Mutations in a minibinder against a Micromonospora anti-sigma factor antagonist

A threonine sits at the end of a helix in the anti-sigma factor antagonist from Micromonospora, with nonpolar residues on one side and several arginines nearby. This surface is the target site for a helical minibinder of 78 residues. All structures and binding effects described here are model predictions, and experiments might show something different.

The target sequence, which may be one domain of the protein, is: MREREERFHVETSVSDDAVCVRAVGVVDIATVAAFRAALWAAPARPELRVDLSGVRVLSAAGVRTLVAARLWVRAQGGELVLVDPPPVVERVLRATGLRRVMPVVAGAAPERLLAAV

The starting binder sequence is: SKSFKELLFEAADEDGDYEDLKKAAQKIYDESTDPQLKKYAKEYIKALEKGEGDPYKVIIKFADYLGVDLGELVEYFN

The two are predicted to dock like this:
């Protein structure tokens, strides 16, 4: 991490069946507001996919945000799904118990490769 | 070895029984002379066992009390 603006960013994509919010960088007290804003701004779909593949740190603030986001999404009839957490994040998800209540799936790597071809 | 513990996690529910995490927290309970740290360790073990507990709430308070970020505490449990 070299600059504050590169500490964290979010990319959102929307389809009929899902919204994917990809978080990249460090999720901590300093950046969590941007993470929260992206999750709450996501239009309602059957799934809110939170792609964690680019997350290097998931702090307590990030964990609390995911819990709140799941409650909010479920209140709208949807499901929050975590995508492709790296090992350090997976360990946090396990130790916090989030793994018991949030499905974790592999990312859509084939689409990215096909787009490059 | 964690092999039995890992089997318990796979057999019991989505993430199993957390035996390795419970052992790590039990070690903190046994070795600490700080009553508050002992209390958090015990609460964390109970949250992992109950099925209704919120382990995230306890481990976050645990990390805050120790003055470390959550990831650092999680690394200690490994």
């Amino acid at each position: 991490m070299r600059e504050r603006e590169e500490r964290f960013h979010v990319e959102t994509s929307v389809s009929d069946d899902a919204v994917c919010v990809r978080a990249v960088g460090v999720v901590d007290i300093a950046t969590v507001a941007a993470f929260r804003a992206a999750l709450w701004a996501a239009p309602a779909r059957p799934e809110l996919r939170v792609d964690l593949s680019g997350v290097r740190v998931l702090s307590a603030a990030g964990v609390r945000t995911l819990v709140a986001a799941r409650l909010w999404v479920r209140a709208q009839g949807g499901e929050l799904v975590l995508v492709d957490p790296p090992p350090v994040v997976e360990r946090v998800l396990r130790a916090t118990g989030l793994r018991r209540v949030m499905p974790v799936v592999a990312g859509a790597a084939p689409e990215r490769l096909l787009a490059a071809v | 070895s964690k092999s039995f513990k890992e089997l318990l996690f796979e057999a019991a529910d989505e993430d199993g029984d957390y035996e390795d995490l419970k052992k790590a927290a039990q070690k903190i309970y046994d070795e600490s002379t700080d009553p508050q740290l002992k209390k958090y360790a015990k609460e964390y073990i109970k949250a992992l066992e109950k099925g209704e507990g919120d382990p995230y709430k306890v481990i976050i308070k645990f990390a805050d009390y120790l003055g470390v970020d959550l990831g650092e505490l999680v690394e200690y449990f490994n």

At the outset, binder Pro55, Tyr56 and Ile59, all in the fourth helix, rest against that threonine, target Thr96. Binder Asp20 and Glu75 form salt bridges with target Arg94 and Arg91, respectively. Each round is compared with the parent sequence, meaning the best design up to that point, and its mutations are carried forward only if they improve on it.

Round 1 makes Leu21Val in the binder's second helix, following which predicted binding is greatly reduced. Leu21 packs against target Arg94 and Ala95, whereas valine holds no steady contact, and the neighbouring salt bridge from binder Asp20 to target Arg94 also disappears. Valine is shorter by a carbon and probably cannot reach the target helix. A new contact between binder Ile59 and target Ala95 does not make up the difference.

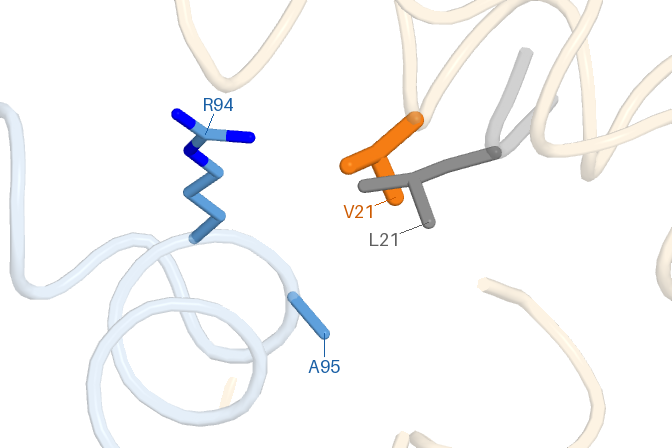
Leu21Val beside target Arg94 and Ala95, with the old side chain in gray, the new one in orange and target residues in blue. These views use one predicted model apiece and draw its polar contacts as dashes; the text counts only contacts that most of the models share.

Round 2 combines Asp15Gln, Ala47Gln, Ile60Tyr and Asn78Tyr, giving a large loss of predicted affinity. In the parent, binder Asp15 lies against target Arg100 and binder Ile60 against target Ala60 and Arg64, while the other two positions are at the fringe. The variant cannot be placed on the target with confidence, so its contacts are unknown. Crowding by tyrosine at position 60 is conceivable, but no single mutation can be blamed.

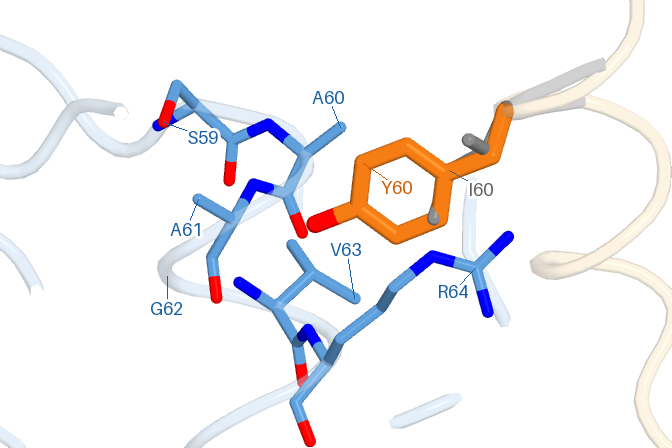
Ile60Tyr laid onto the earlier design's pose, near target Ala60, Val63 and Arg64.

Round 3 introduces Tyr18Arg in the loop after the binder's first helix, and the modelled grip is far looser than before. Tyr18 packs against target Arg94 and Arg100, an arrangement that suits an aromatic ring. The variant has no reliable pose, though a positive charge placed between two arginines would plausibly be repelled.

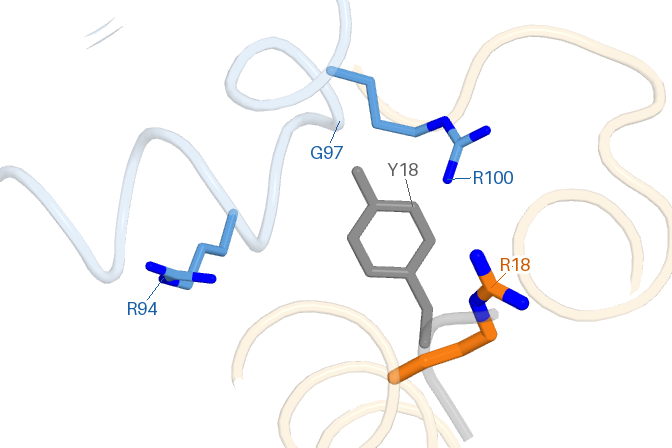
Tyr18Arg with target Arg94, Gly97 and Arg100.

Round 4 tries Tyr18Phe at the same position, and predicted affinity is compromised, though less severely. Phenylalanine keeps the contact with target Arg100 but loses that with Arg94, while binder Ala47 gains a backbone hydrogen bond to target Arg100. The ring thus seems to do part of the work, with the hydroxyl helping to engage Arg94.

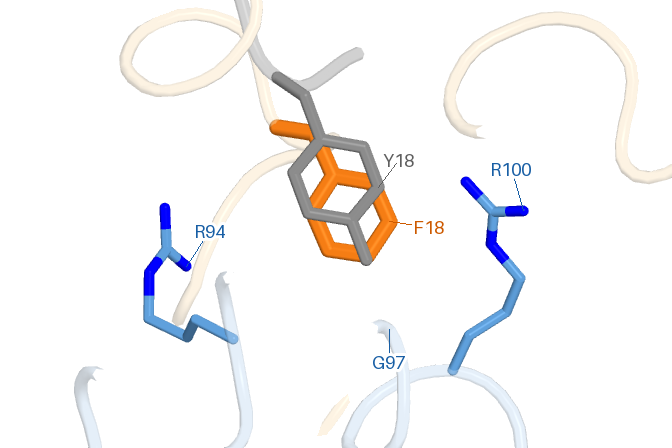
Tyr18Phe with target Arg94, Gly97 and Arg100.

Round 5 places Gly51Lys in the loop after the binder's third helix, and the computed association is stronger than in the parent sequence. Glycine only grazes target Arg100, and lysine makes no steady contact. Elsewhere, binder Ala47 gains a backbone hydrogen bond to target Arg100, and binder Leu21 loses touch with target Arg94. These changes do not clearly explain the gain. Lys51 enters the parent sequence.

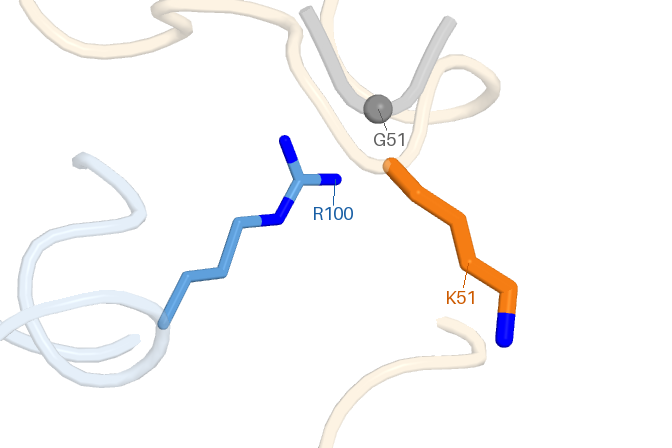
Gly51Lys near target Arg100.

Round 6 makes Leu70Met in the binder's fifth helix, after which predicted binding falls sharply. In the current parent, leucine rests on target Ala60. Methionine reaches Ser59 and Thr96 of the target as well, but the hydrogen bond from binder Ala47 to target Arg100 is lost. Touching more of the target is no guarantee of improvement, and the flexible methionine may fit less well than branched leucine.

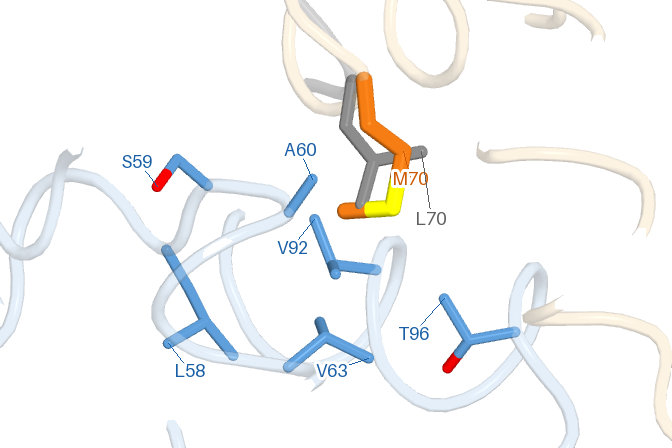
Leu70Met among target Ser59, Ala60, Val92 and Thr96.

Round 7 pairs Lys50Ser with Pro55Ala, for a gain in predicted affinity. Position 50, in the binder's third helix, stays at the edge of target Arg100. Binder Pro55 packs on target Thr96 and Gly97; alanine keeps the Thr96 contact and adds a hydrogen bond between the two backbones, while the bond from binder Ala47 to target Arg100 is lost. Proline lacks an amide hydrogen, so its replacement frees a donor. This is an attractive explanation, although the round does not separate the mutations. Both are carried forward.

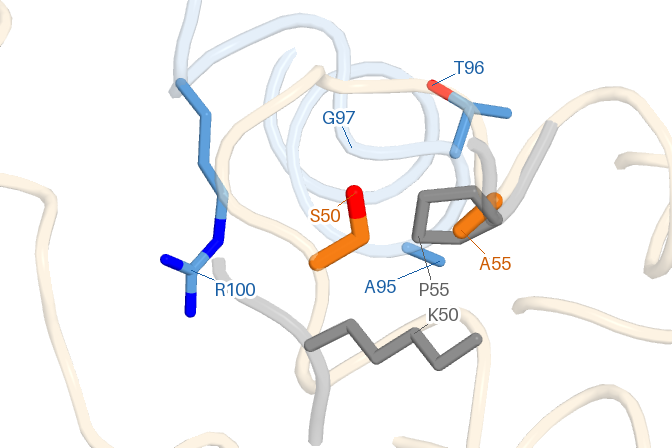
Pro55Ala and Lys50Ser with target Ala95, Thr96, Gly97 and Arg100.

Round 8 brings together Asp20Asn, Leu21Phe, Lys51Tyr and Ile60Leu, and the predicted grip is looser than before. Neutral Asn20 gives up the salt bridge to target Arg94. Phe21 and Leu60 touch the same target residues as their predecessors, and Tyr51 packs on target Arg100, where lysine had brought a like charge close. The pose shifts: binder Asp13 now pairs with target Arg94, but binder Tyr18 loses a hydrogen bond to that residue's backbone, Tyr56 leaves target Val63, and Glu75 leaves target Arg91. The lost polar contacts may matter, but the cause cannot be narrowed to one mutation.

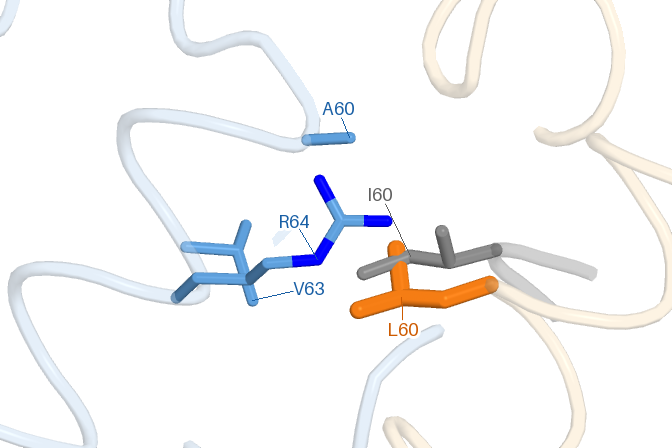
Ile60Leu against target Ala60, Val63 and Arg64.

Round 9 tests Ala11Ser in the binder's first helix, and predicted affinity is essentially unaltered. Alanine only brushes target Arg99 and Pro103, while the serine residue makes a backbone hydrogen bond to Arg99. A bond at an exposed edge may do little more than replace one to water. The mutation is not retained.

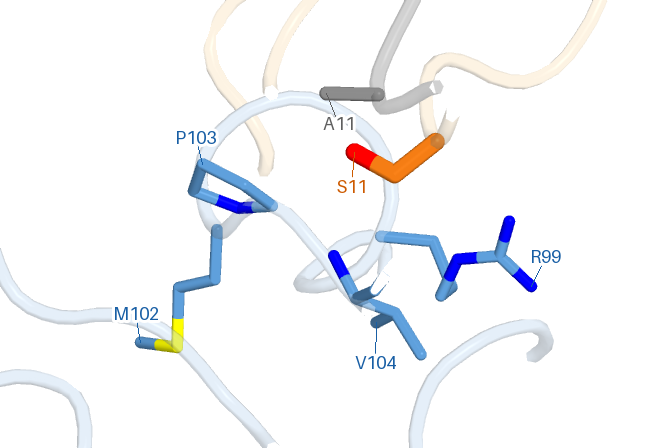
Ala11Ser beside target Arg99, Met102, Pro103 and Val104.

Round 10 introduces Ser50Asp, and the modelled association is weaker than in the parent sequence. Like serine, aspartate scarcely reaches target Arg100, so its charge yields no salt bridge. Binder Leu8 gains contact with target Val101, but the backbone bond between binder Ala55 and target Thr96 is lost, suggesting an indirect effect on how the fourth helix sits.

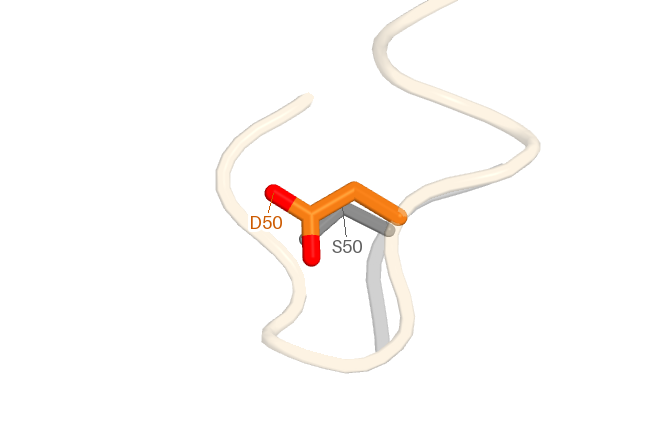
Ser50Asp, with no target residue close enough to be drawn.

Round 11 combines Glu14Tyr and Val74Trp, following which predicted binding is greatly reduced. In the binder's first helix, tyrosine packs on target Arg99 and Arg100 but gives up the glutamate's salt bridge to Arg99. In the fifth helix, tryptophan meets the same target residues as valine: Arg91, Val92 and Ala95. Its neighbours, binder Glu75 and Asn78, both lose hold of target Arg91, despite new contacts elsewhere. The bulky ring may displace them, although its effect is not isolated.

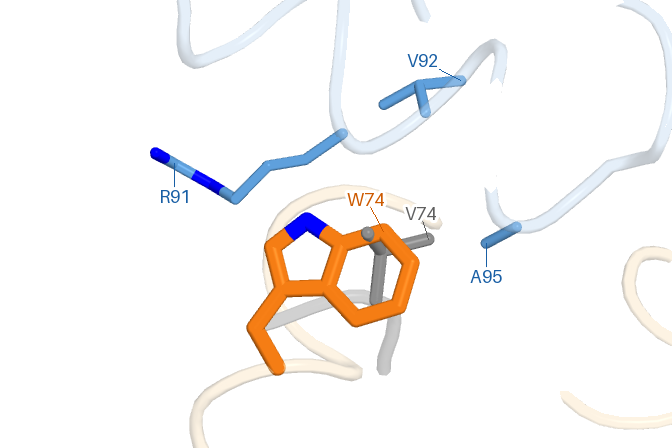
Val74Trp against target Arg91, Val92 and Ala95.

Round 12 makes Phe4Met, Glu10Lys, Asp15Asn and Tyr44Trp, with a large loss of predicted affinity. In the binder's first helix, Met4 drops the contact with target Glu79, Lys10 remains peripheral, and Asn15 gives up a salt bridge to target Arg100. In the third helix, Trp44 preserves the hydrogen bond to the backbone of target Ala95 and also packs against that residue. The pose moves, and binder Tyr18 loses its bond to target Arg94 while Val74 parts from target Ala95. Any of these losses could contribute.

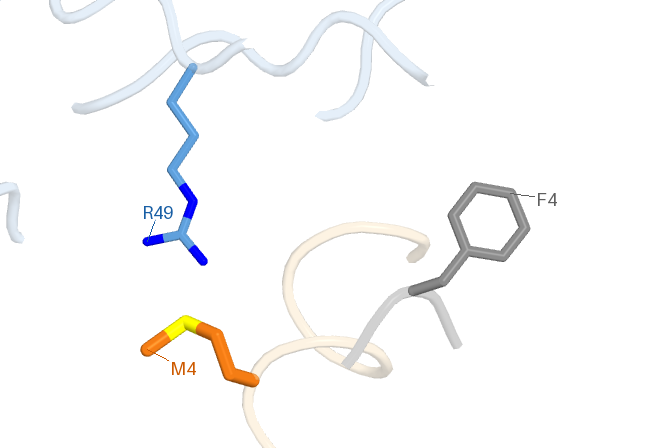
Phe4Met with the old binder laid onto the new pose, near target Arg49.

Round 13 reverses a charge with Glu14Lys, and the computed grip is about as tight as before. Binder Glu14 forms a salt bridge with target Arg99 but also lies near the like charge of target Glu90. Lysine removes both interactions and still packs on Arg99, so the effects may cancel. This suggests that losing the same bridge is not enough to explain round 11. The parent keeps Glu14.

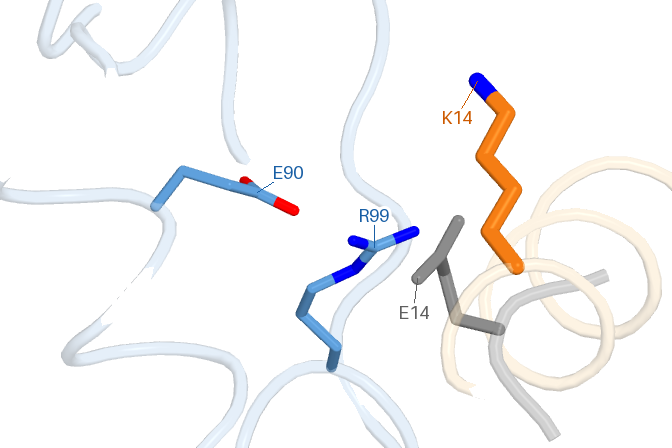
Glu14Lys with target Glu90 and Arg99.

Round 14 combines Ala11Leu, Tyr18Ser, Leu21Ile and Glu52Met, and predicted affinity is compromised. Leu11 makes no steady contact, loop residue Met52 only skims target Val101, and Ile21 retains the packing on target Arg94 and Ala95. Ser18 loses the tyrosine's hydrogen bond to the backbone of target Arg94 and its packing on Arg94 and Arg100. Given rounds 3 and 4, this is the likeliest cause, though it is not tested alone.

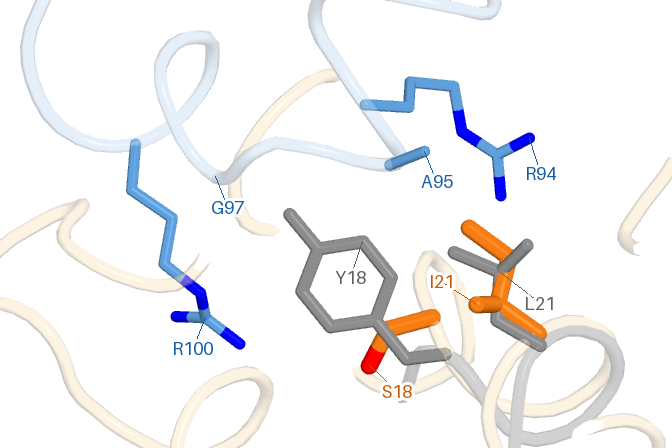
Tyr18Ser and Leu21Ile with target Arg94, Ala95, Gly97 and Arg100.

Round 15 makes Ala55Ser, and the predicted association is much weaker than in the parent sequence. Serine still touches target Thr96, but the hydrogen bond between their backbones is gone, while binder Lys51 now packs on target Arg100. Serine does have an amide hydrogen, so a donor alone is insufficient. Its hydroxyl may compete for that donor or be poorly accommodated in so close a contact.

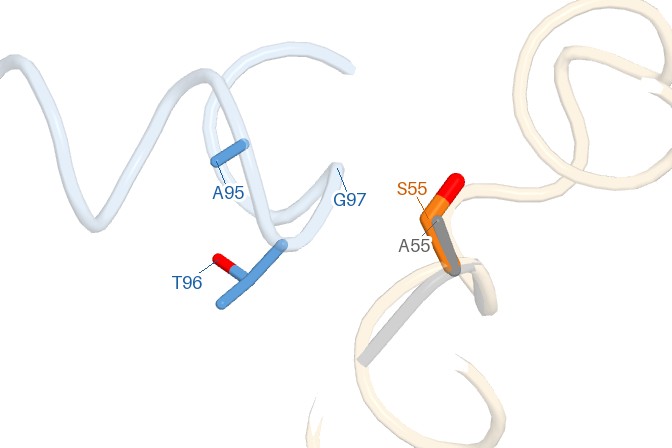
Ala55Ser beside target Ala95, Thr96 and Gly97.

Round 16 combines Ala11Ser, Asp13Glu, Lys51Gly and Phe62Met, following which predicted binding is enhanced. Ser11 now hydrogen bonds to the side chain of target Arg99 and the backbones of Arg99 and Val104, and packs on Pro103. Nearby, binder Phe4 gains target Val81 and Leu8 gains target Val101 and Met102, although Tyr18 loses its bond to the backbone of target Arg94. Restoring Gly51 removes a positive charge near target Arg100, and binder positions 13 and 62 make no steady contact before or after. Since Ala11Ser alone is neutral and Lys51 was earlier a gain, the benefit appears to depend on context, perhaps through closer seating of the first helix. All four mutations are kept.

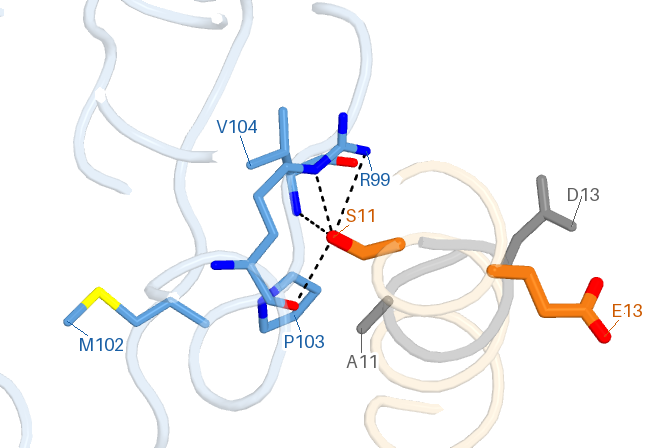
Ala11Ser and Asp13Glu with target Arg99, Met102, Pro103 and Val104.

This variant is the best design overall, with a confidently modelled interface and predicted binding far better than at the start. Its net mutations are Ala11Ser, Asp13Glu, Lys50Ser, Pro55Ala and Phe62Met.

Its sequence is: SKSFKELLFESAEEDGDYEDLKKAAQKIYDESTDPQLKKYAKEYIKALESGEGDAYKVIIKMADYLGVDLGELVEYFN

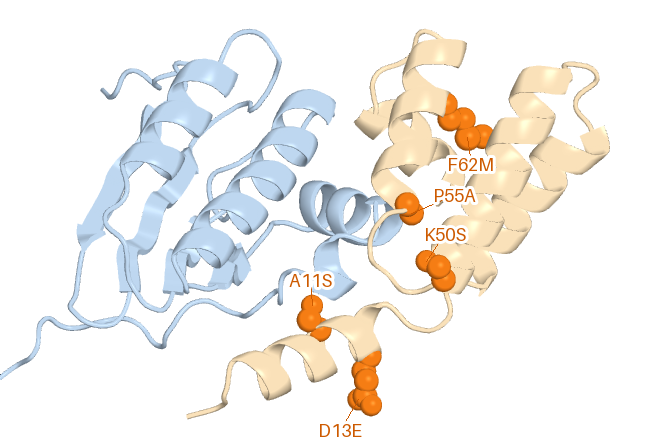
The final complex, with the target in pale blue, the binder in pale orange and the side chains that differ from the start as orange spheres.

The predictions favor a binder that meets target Thr96 backbone to backbone, using alanine at position 55 and Tyr56, whose ring also covers target Val63, Val67 and Leu98. Around this centre they favor medium-sized aliphatic side chains at binder positions 21, 59, 60, 70 and 74, and a hydrogen bond donor at 44 for the backbone of target Ala95. The target's arginines are best met by tyrosine at binder position 18 and by acids at 15, 20 and 75, with the charge at 14 less important. Along the first helix, the best design uses Phe4, Leu7, Leu8 and a small polar Ser11 against the stretch around target Pro103.

The predictions disfavor replacing binder Tyr18, shortening Leu21 to valine, and placing aspartate at 50, serine at 55 or methionine at 70. Less certainly, since the evidence comes from combined mutations, they argue against neutralizing Asp15 or Asp20 and against large aromatic rings at 60 or 74.